# Nanobody replacements against Cas2

The target was the CRISPR-associated endoribonuclease Cas2 from the PVC group.

Target sequence: MKTNPITHRRHYVITYDVSDDKRRNRIFKTLYDHGDHVQFSVFVCQLTKRERVDLMAKLTHIVNHKEDQIMLIDLGTAQTDCRTLIQTVGKAYYPLTSTFIV

Starting nanobody, numbered sequentially: QVQLVETGGGLVQAGGSLRLSCATSGFLSDYLIVGWYRQAPGKERELVASIVAGRITIYADSVKGRFTISRDNAKNTISLEMNSLKPDDTAVYYCNIIRLSGSITRNWGQGTQVTVSS

The two are predicted to dock like this:
Amino acid sequence: MKTNPITHRRHYVITYDVSDDKRRNRIFKTLYDHGDHVQFSVFVCQLTKRERVDLMAKLTHIVNHKEDQIMLIDLGTAQTDCRTLIQTVGKAYYPLTSTFIV
Amino acid sequence: QVQLVETGGGLVQAGGSLRLSCATSGFLSDYLIVGWYRQAPGKERELVASIVAGRITIYADSVKGRFTISRDNAKNTISLEMNSLKPDDTAVYYCNIIRLSGSITRNWGQGTQVTVSS
């Protein structure tokens, strides 16, 4: 099988914590279009880099950045570092160690 | 820290089968992502199979239909049943756990070698 970087797909586990029913329903519908529902507030998506960027933009438009958190966990990377493993939309993710790069 | 120990690797002829097992020191739960990765010489470690939150399985395209991931919560084990093995499956296989609750963390085992001869 030939690998094309632009069409290379990675699996993401997407979990969200959104209390508002309307925003949560919009997030659910958006994720349903891009992946498989696993359980309440958890999806699996197989995405190219472009699709991941586009999905994150759609989610950014929906969330309340003070109240909501969506995390995308990149299963395609072997890195343990949270800065590589996790992307966020909404509230920032702060583990016990610093996640801020710059 | 969760400890992960892989067993079941070895040398097998193409077309053969192996079953890998991963013993975990921690309790398996629905808020874990468990999986197997592999790393062939000169290549990056890649996802082989995963179980997400105990509900949905993911397989790399190269192993679909040949490999089966499973978990046994009572025994704290994660297994990979590998059938119809090909020389391209030769790699070190690593067990992996990602915890989703609280701070997200990732743990790796030390790996087990699988060698498939032509």

Every structure and binding effect here came from a prediction model, so each is an informed guess rather than a measurement.

## I104R and R106Q

The starting nanobody was the first template. In its CDR3, Ile104 lay against target Met71, Ile73 and Ile86 and made a backbone hydrogen bond to Tyr93. Arg106 hydrogen-bonded to the backbone of target Thr77 and Gln79 and rested on Ala78, Thr80 and Leu85.

Predicted affinity decreased sharply, and the model could not place the mutant reliably. Charge in a hydrophobic patch and a shorter side chain at 106 were both plausible causes.

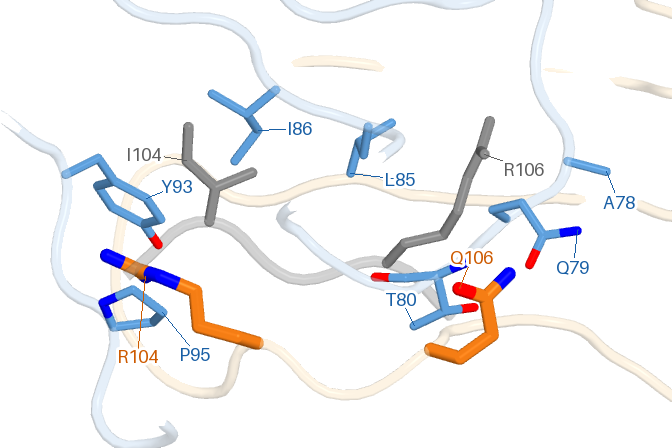
I104R and R106Q overlaid on the template's pose near target Gln79, Leu85, Ile86 and Tyr93, with old side chains gray, new ones orange and target residues blue. Dashes in these pictures mark polar contacts in a single prediction; the description keeps to bonds found in a majority of the models.

## D30P, S103Y and R106P

Asp30 in CDR1 had no consistent target contact, Ser103 in CDR3 grazed target Tyr93, Pro95 and Leu96, and Arg106 held the target loop around Gln79.

This mutant was much less likely to bind, by the model, and had no trustworthy pose. Proline cannot donate arginine's hydrogen bonds, though any of the replacements could have contributed.

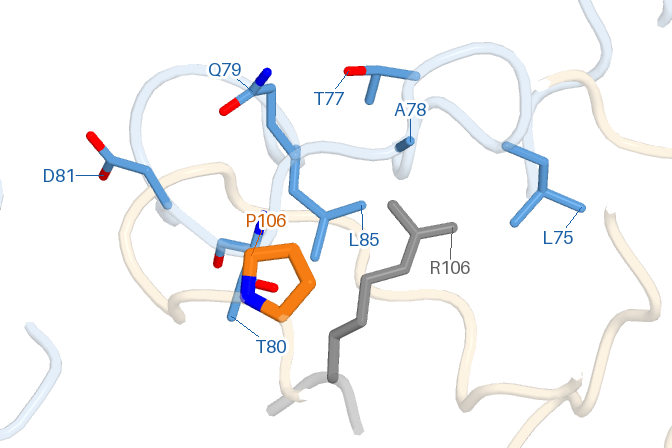
R106P overlaid on the template's pose near target Thr77, Gln79 and Thr80.

## S103G and R106Q

Ser103 only brushed the target near Tyr93, while Arg106 bonded to the backbone of target Thr77 and Gln79.

The result was a large predicted loss. The nanobody shifted, Gln106 bonded only to Gln79, and Gly103 skimmed Tyr93. The binder's framework Trp108 also lost its hydrogen bond to the backbone of target Ala78. Glutamine probably lacked the reach to secure this loop, although glycine's share was not isolated.

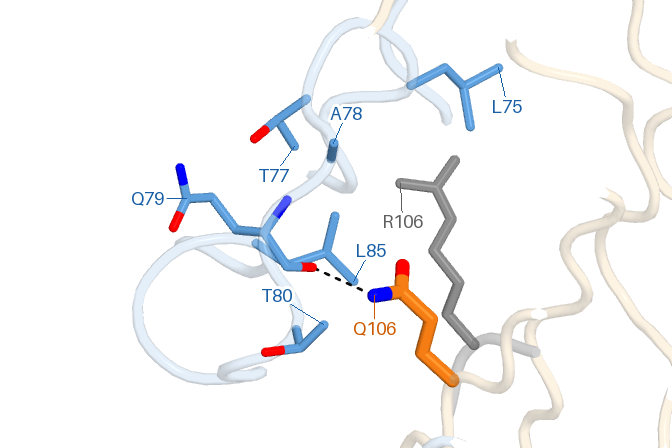
R106Q beside target Thr77, Ala78, Gln79 and Leu85.

## A53F

Ala53 in CDR2 touched only Gln39, on a target strand.

This replacement was expected to enhance affinity, and the mutant became the template. Phe53 kept the Gln39 contact and reached target Val42, probably covering nonpolar surface that a methyl group left exposed. Elsewhere, the binder's Leu100 settled against target Ile73.

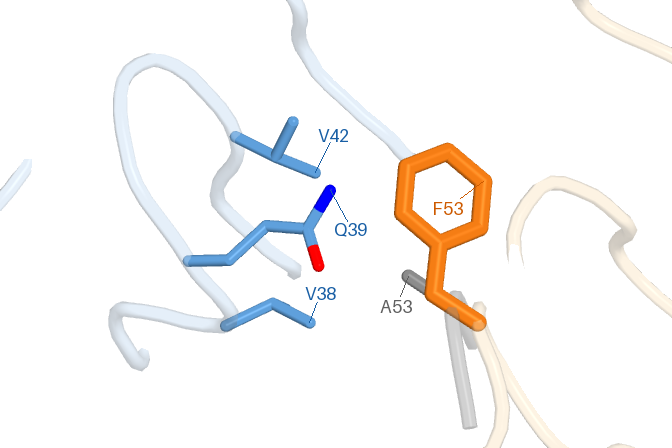
A53F with target Val38, Gln39 and Val42.

## S103V

In the new template, Ser103 rested on target Leu96 and hydrogen-bonded to its backbone.

Predicted affinity was essentially unchanged, so the template stayed. Val103 had no such bond and only light contact with target Tyr93, Pro95 and Leu96, suggesting that the serine bond was worth little.

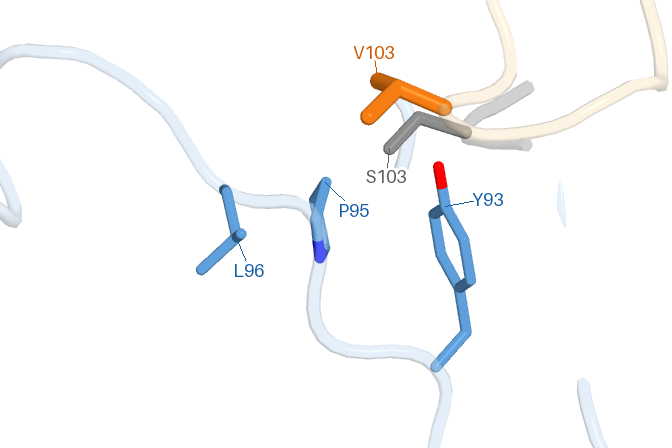
S103V near target Tyr93, Pro95 and Leu96.

## R55W, I104L and R106Q

Arg55 in CDR2 lay along target Val38 and Gln39 and hydrogen-bonded to the latter. Ile104 now sat against target Met71, Ile86 and Tyr93, and Arg106 still gripped the Gln79 loop.

The combination was expected to reduce affinity severely, and no dependable complex emerged. R106Q had appeared in earlier large predicted losses, but disturbing several contact sites together left the cause open.

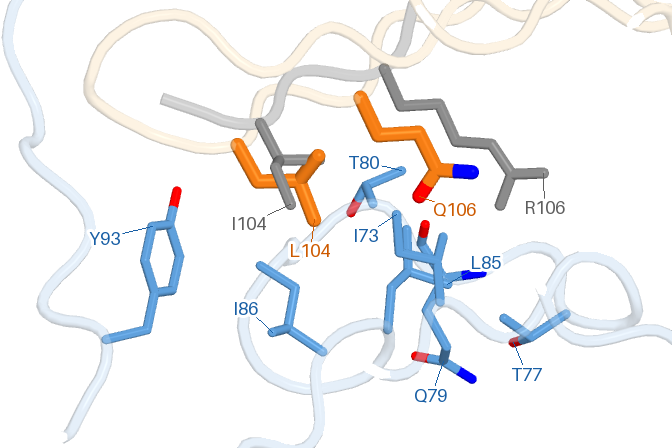
R106Q and I104L near target Gln79, Leu85, Ile86 and Tyr93.

## I104L

Ile104, which nestled against target Met71, Ile86 and Tyr93, was now replaced alone.

Predicted affinity decreased. Leu104 retained Ile86 and Tyr93, including the backbone bond, but traded Met71 for target Ile73 and Leu85. The binder's Ser103 lost its bond to target Leu96. Since the isomers are similarly hydrophobic, shape probably mattered, with isoleucine's beta branch fitting better.

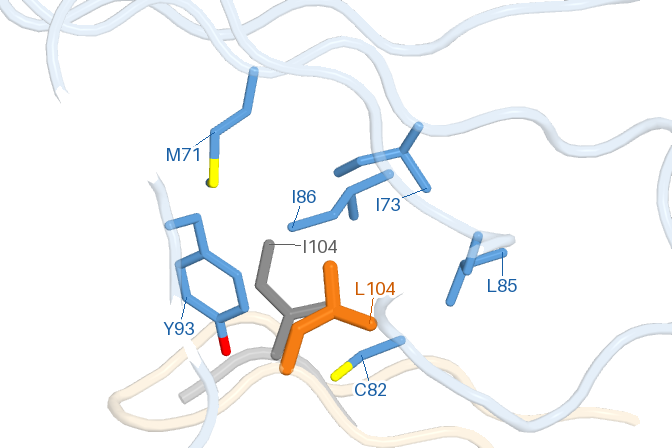
I104L among target Met71, Ile73, Leu85, Ile86 and Tyr93.

## R106S

Arg106 bonded to the backbone of target Thr77 and Gln79 while lying across Ala78, Thr80 and Leu85.

This replacement alone brought a large predicted loss. Ser106 merely brushed target Gln79, Thr80, Cys82 and Leu85, and a new contact between binder Trp108 and target Thr80 did not compensate. Arginine apparently served as an anchor, with a long stem for packing and a guanidinium tip suited to backbone carbonyls.

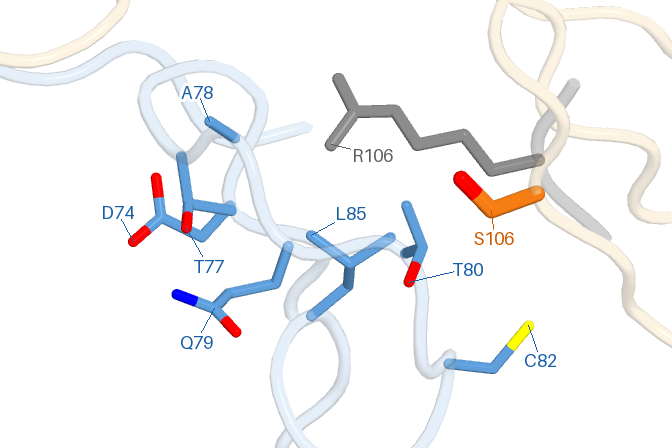
R106S near target Thr77, Gln79, Thr80, Cys82 and Leu85.

## I33Y and V52A

Ile33 in CDR1 touched target Val13 and Leu75. Val52 in CDR2 sat on Val13, Val38 and Val44 of the target's strands.

By the model, the mutant was far less likely to bind, and its placement was uncertain. Tyrosine may have crowded this hydrophobic patch, alanine may have left a cavity, or both.

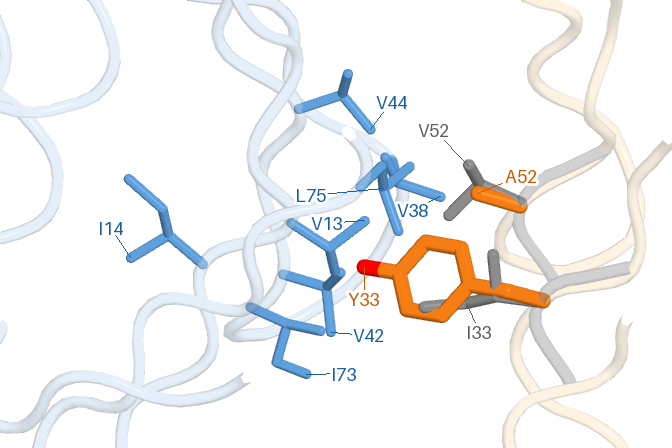
V52A and I33Y overlaid on the template's pose near target Val13, Val38, Val44 and Leu75.

## R55F, L100Q and S103D

Arg55 contacted target Val38 and Gln39, Leu100 in CDR3 leaned on target Ile73, and Ser103 bonded to target Leu96.

Predicted affinity decreased steeply, with no reliable pose to inspect. Phenylalanine could not reproduce the hydrogen bond to Gln39, and the other replacements put polar groups near hydrophobic residues. Their effects could not be separated.

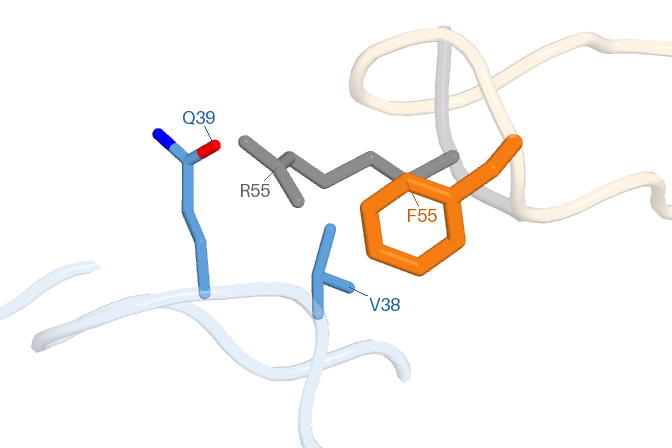
R55F overlaid on the template's pose beside target Val38 and Gln39.

## S103F

Ser103 lay against Leu96, in a target loop, and bonded to its backbone.

The replacement was expected to reduce affinity. Phe103 still touched Leu96, without the hydrogen bond. Valine had given up that bond harmlessly, so the ring's bulk was the likelier problem.

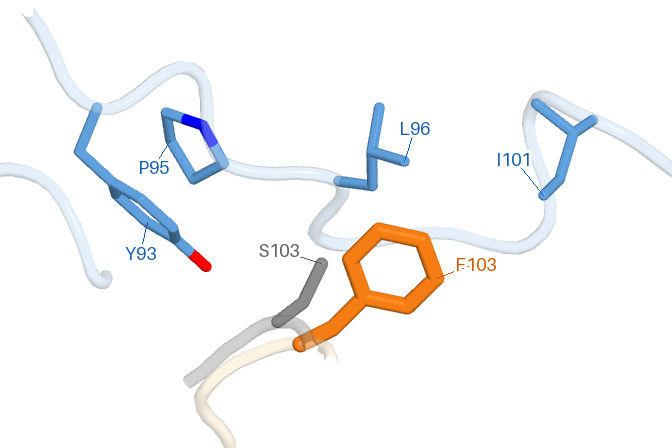
S103F near target Tyr93, Pro95 and Leu96.

## V34T and S103G

Val34 in CDR1 had no lasting target contact, and Ser103 engaged target Leu96.

Predicted affinity held about level, and the template was retained. Thr34 stayed out of the interface, while Gly103 grazed target Tyr93, Leu96 and Ser98. Glycine's apparent harmlessness here pointed to R106Q as the main liability in their earlier pairing.

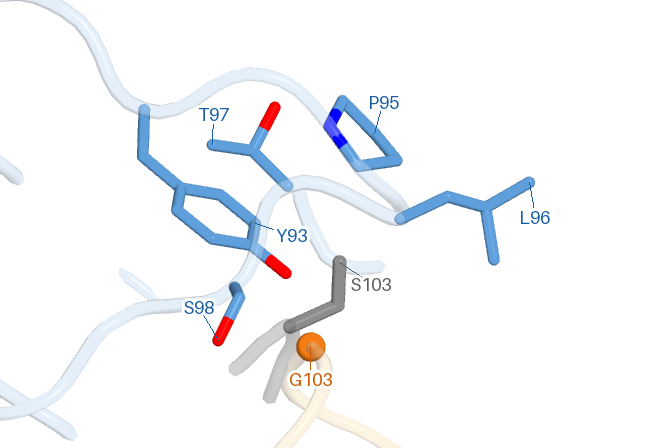
S103G near target Tyr93, Leu96 and Ser98.

## I33V, I56L and R106I

Ile33 touched target Val13 and Leu75, Ile56 in CDR2 touched target Val38, and Arg106 anchored the Gln79 loop.

A large predicted loss followed. Val33 kept only Leu75, whereas Leu56 spread over target Asp36, Val38 and Val44. Ile106 met target Cys82 and Leu85 but made no hydrogen bonds. The binder's Ser103 came away from target Leu96, and its Trp108 lost the bond to Ala78. Given R106S, removing the arginine was the leading suspect.

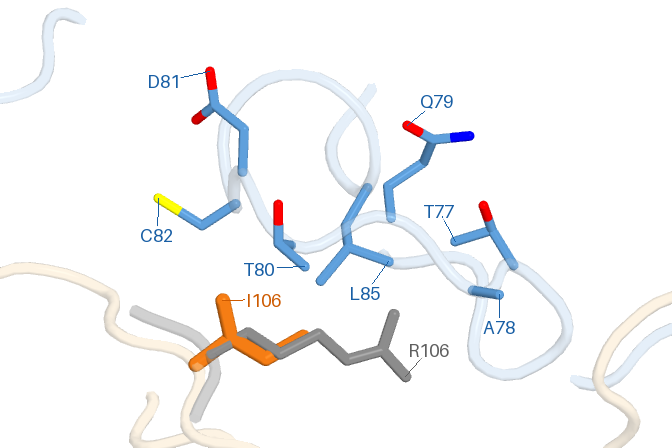
R106I near target Gln79, Thr80, Cys82 and Leu85.

## F53Y and L100H

Phe53 covered target Gln39 and Val42, and Leu100 rested on target Ile73.

The pair was expected to reduce affinity greatly, and the model found no convincing arrangement. Both replacements added polarity at largely nonpolar contacts, where burying it may have been costly, but neither was tested alone.

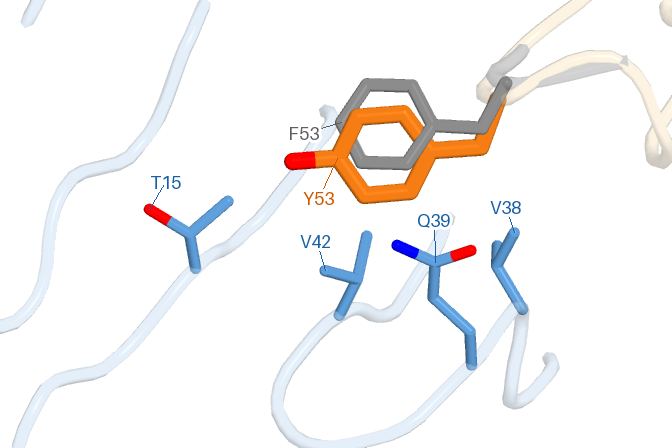
F53Y overlaid on the template's pose near target Thr15, Gln39 and Val42.

## R55H

Arg55 ran along target Val38 and Gln39, hydrogen-bonding to Gln39.

This mutant was less likely to bind, by the model. His55 kept a bond to Gln39 but lost the packing. Binder Val52 left target Val44, Phe53 traded Gln39 for Thr15, Ile33 picked up Ile73, and Ser103 lost its Leu96 bond. A hydrogen bond alone seemed insufficient, perhaps because the shorter, stiffer side chain unsettled its neighbors.

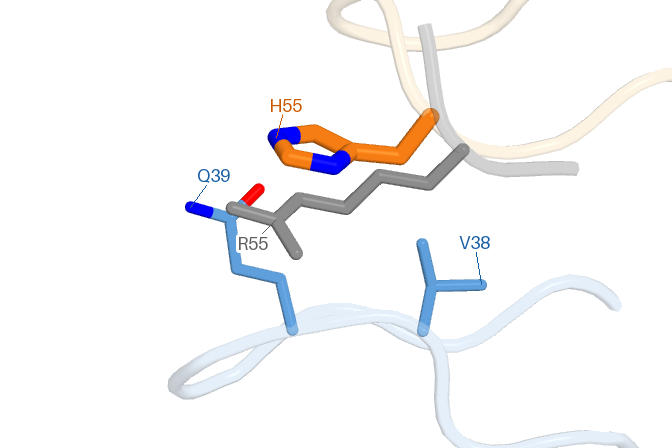
R55H beside target Val38 and Gln39.

## F53D

The ring of Phe53 lay over target Gln39 and Val42.

Predicted affinity decreased drastically, leaving no credible pose. Aspartate removed the aromatic surface and would have put a charge near Val42, probably shedding water with little in return.

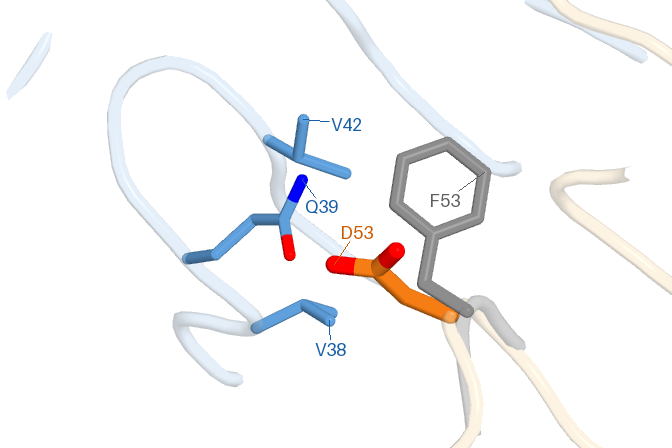
F53D overlaid on the template's pose near target Val38, Gln39 and Val42.

## L32N and S103T

Leu32 in CDR1 made no regular target contact, while Ser103 touched and bonded to target Leu96.

The pair gave a predicted gain and was carried into the template. Asn32 remained off the interface, Thr103 only skimmed target Tyr93 and Leu96, and binder Arg55 no longer packed against target Gln39. These contacts did not explain the gain, and neither replacement could be credited alone.

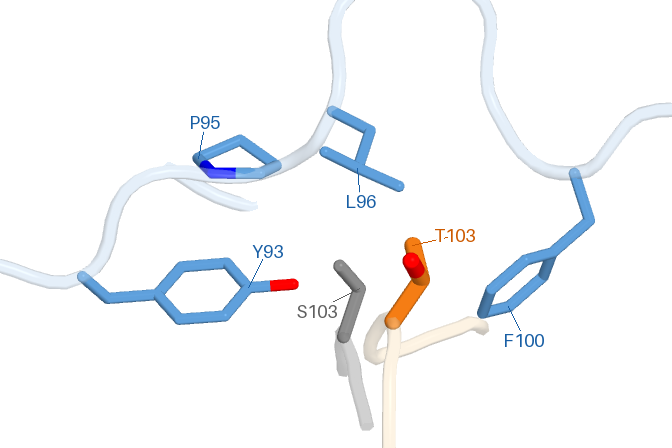
S103T near target Tyr93, Pro95 and Leu96.

## F53Y and R106F

Phe53 still covered target Gln39 and Val42, and Arg106 still bonded to the backbone of target Thr77 and Gln79.

The mutant was far less likely to bind, by the model. Its pose moved, with Tyr53 adding target Val38 and Phe106 lying among target Ile73, Cys82, Leu85 and Ile86. Binder Trp108 left target Ala78 for Thr80. Hydrophobic contact apparently could not substitute for arginine's hold on the loop, though tyrosine may also have contributed.

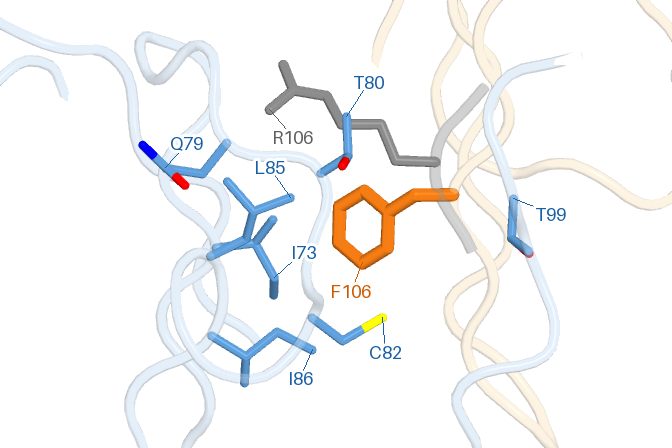
R106F among target Ile73, Cys82, Leu85 and Ile86.

## V34T, R55K and I56L

Val34 had no persistent target contact. In this template, Arg55 and Ile56 each touched only target Val38.

Predicted affinity increased, and the replacements were kept. Lys55 lay against target Gln39 and hydrogen-bonded to it, Leu56 reached target Val44 as well as Val38, and Thr34 stayed clear. Since V34T had been part of a neutral mutant, the CDR2 pair was the likelier source, but individual contributions remained unknown.

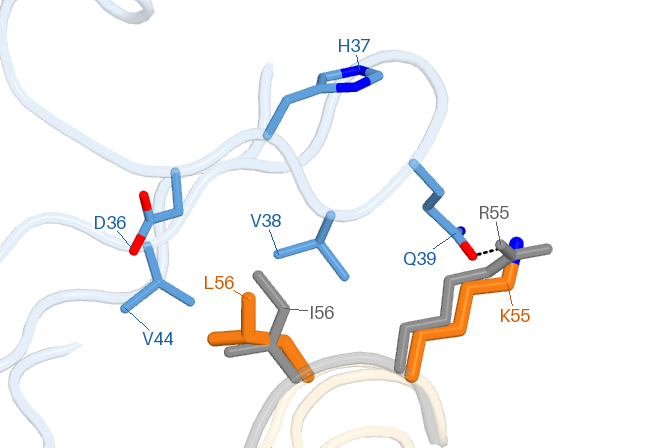
I56L and R55K near target Val38, Gln39 and Val44.

## The final design

This last mutant was the best overall, combining L32N, V34T, A53F, R55K, I56L and S103T. Its interface was modelled with confidence, and its predicted affinity was far above that of the starting nanobody.

Final sequence: QVQLVETGGGLVQAGGSLRLSCATSGFLSDYNITGWYRQAPGKERELVASIVFGKLTIYADSVKGRFTISRDNAKNTISLEMNSLKPDDTAVYYCNIIRLSGTITRNWGQGTQVTVSS

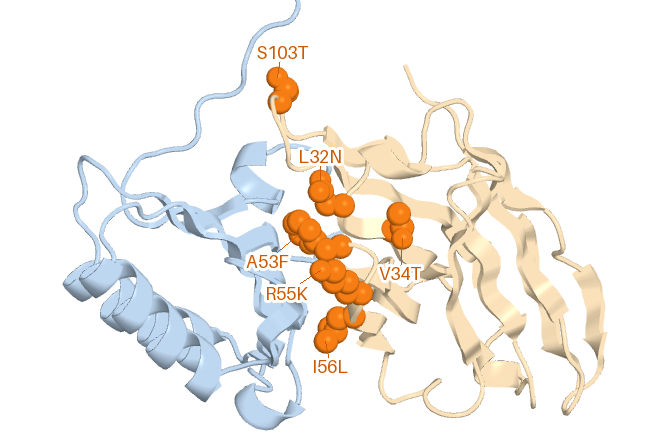
The final complex, with the target pale blue, the binder pale orange and side chains that differ from the start as orange spheres.

## What the predictions favored

At the target loop from Leu75 to Thr80, the predictions favored hydrogen bonds to the backbone, made by binder Arg106 and framework Tyr37 and Trp108. Framework Arg45 added packing on target Ala78. Every mutant lacking Arg106 showed a large predicted loss, whether the substitute was polar or hydrophobic.

On the target's strands, they favored well-fitted hydrophobic side chains. Binder Ile33, Val52, Leu56 and Ile58 covered the surface around target Val13, Val38 and Val44, while Phe53 reached Thr15, Gln39 and Val42. In CDR3, Leu100 met target Ile73, and Ile104 suited Met71, Ile86 and Tyr93 better than leucine did. Binder position 55 appeared to prefer a long, flexible hydrogen-bond donor near target Gln39, and position 103 accepted several small residues.

The clearest things to avoid were removing Arg106, aspartate at 53, leucine at 104, histidine at 55 and a bulky ring at 103. Adding polarity at the other hydrophobic contacts also looked unfavorable, though that evidence came only from combined replacements.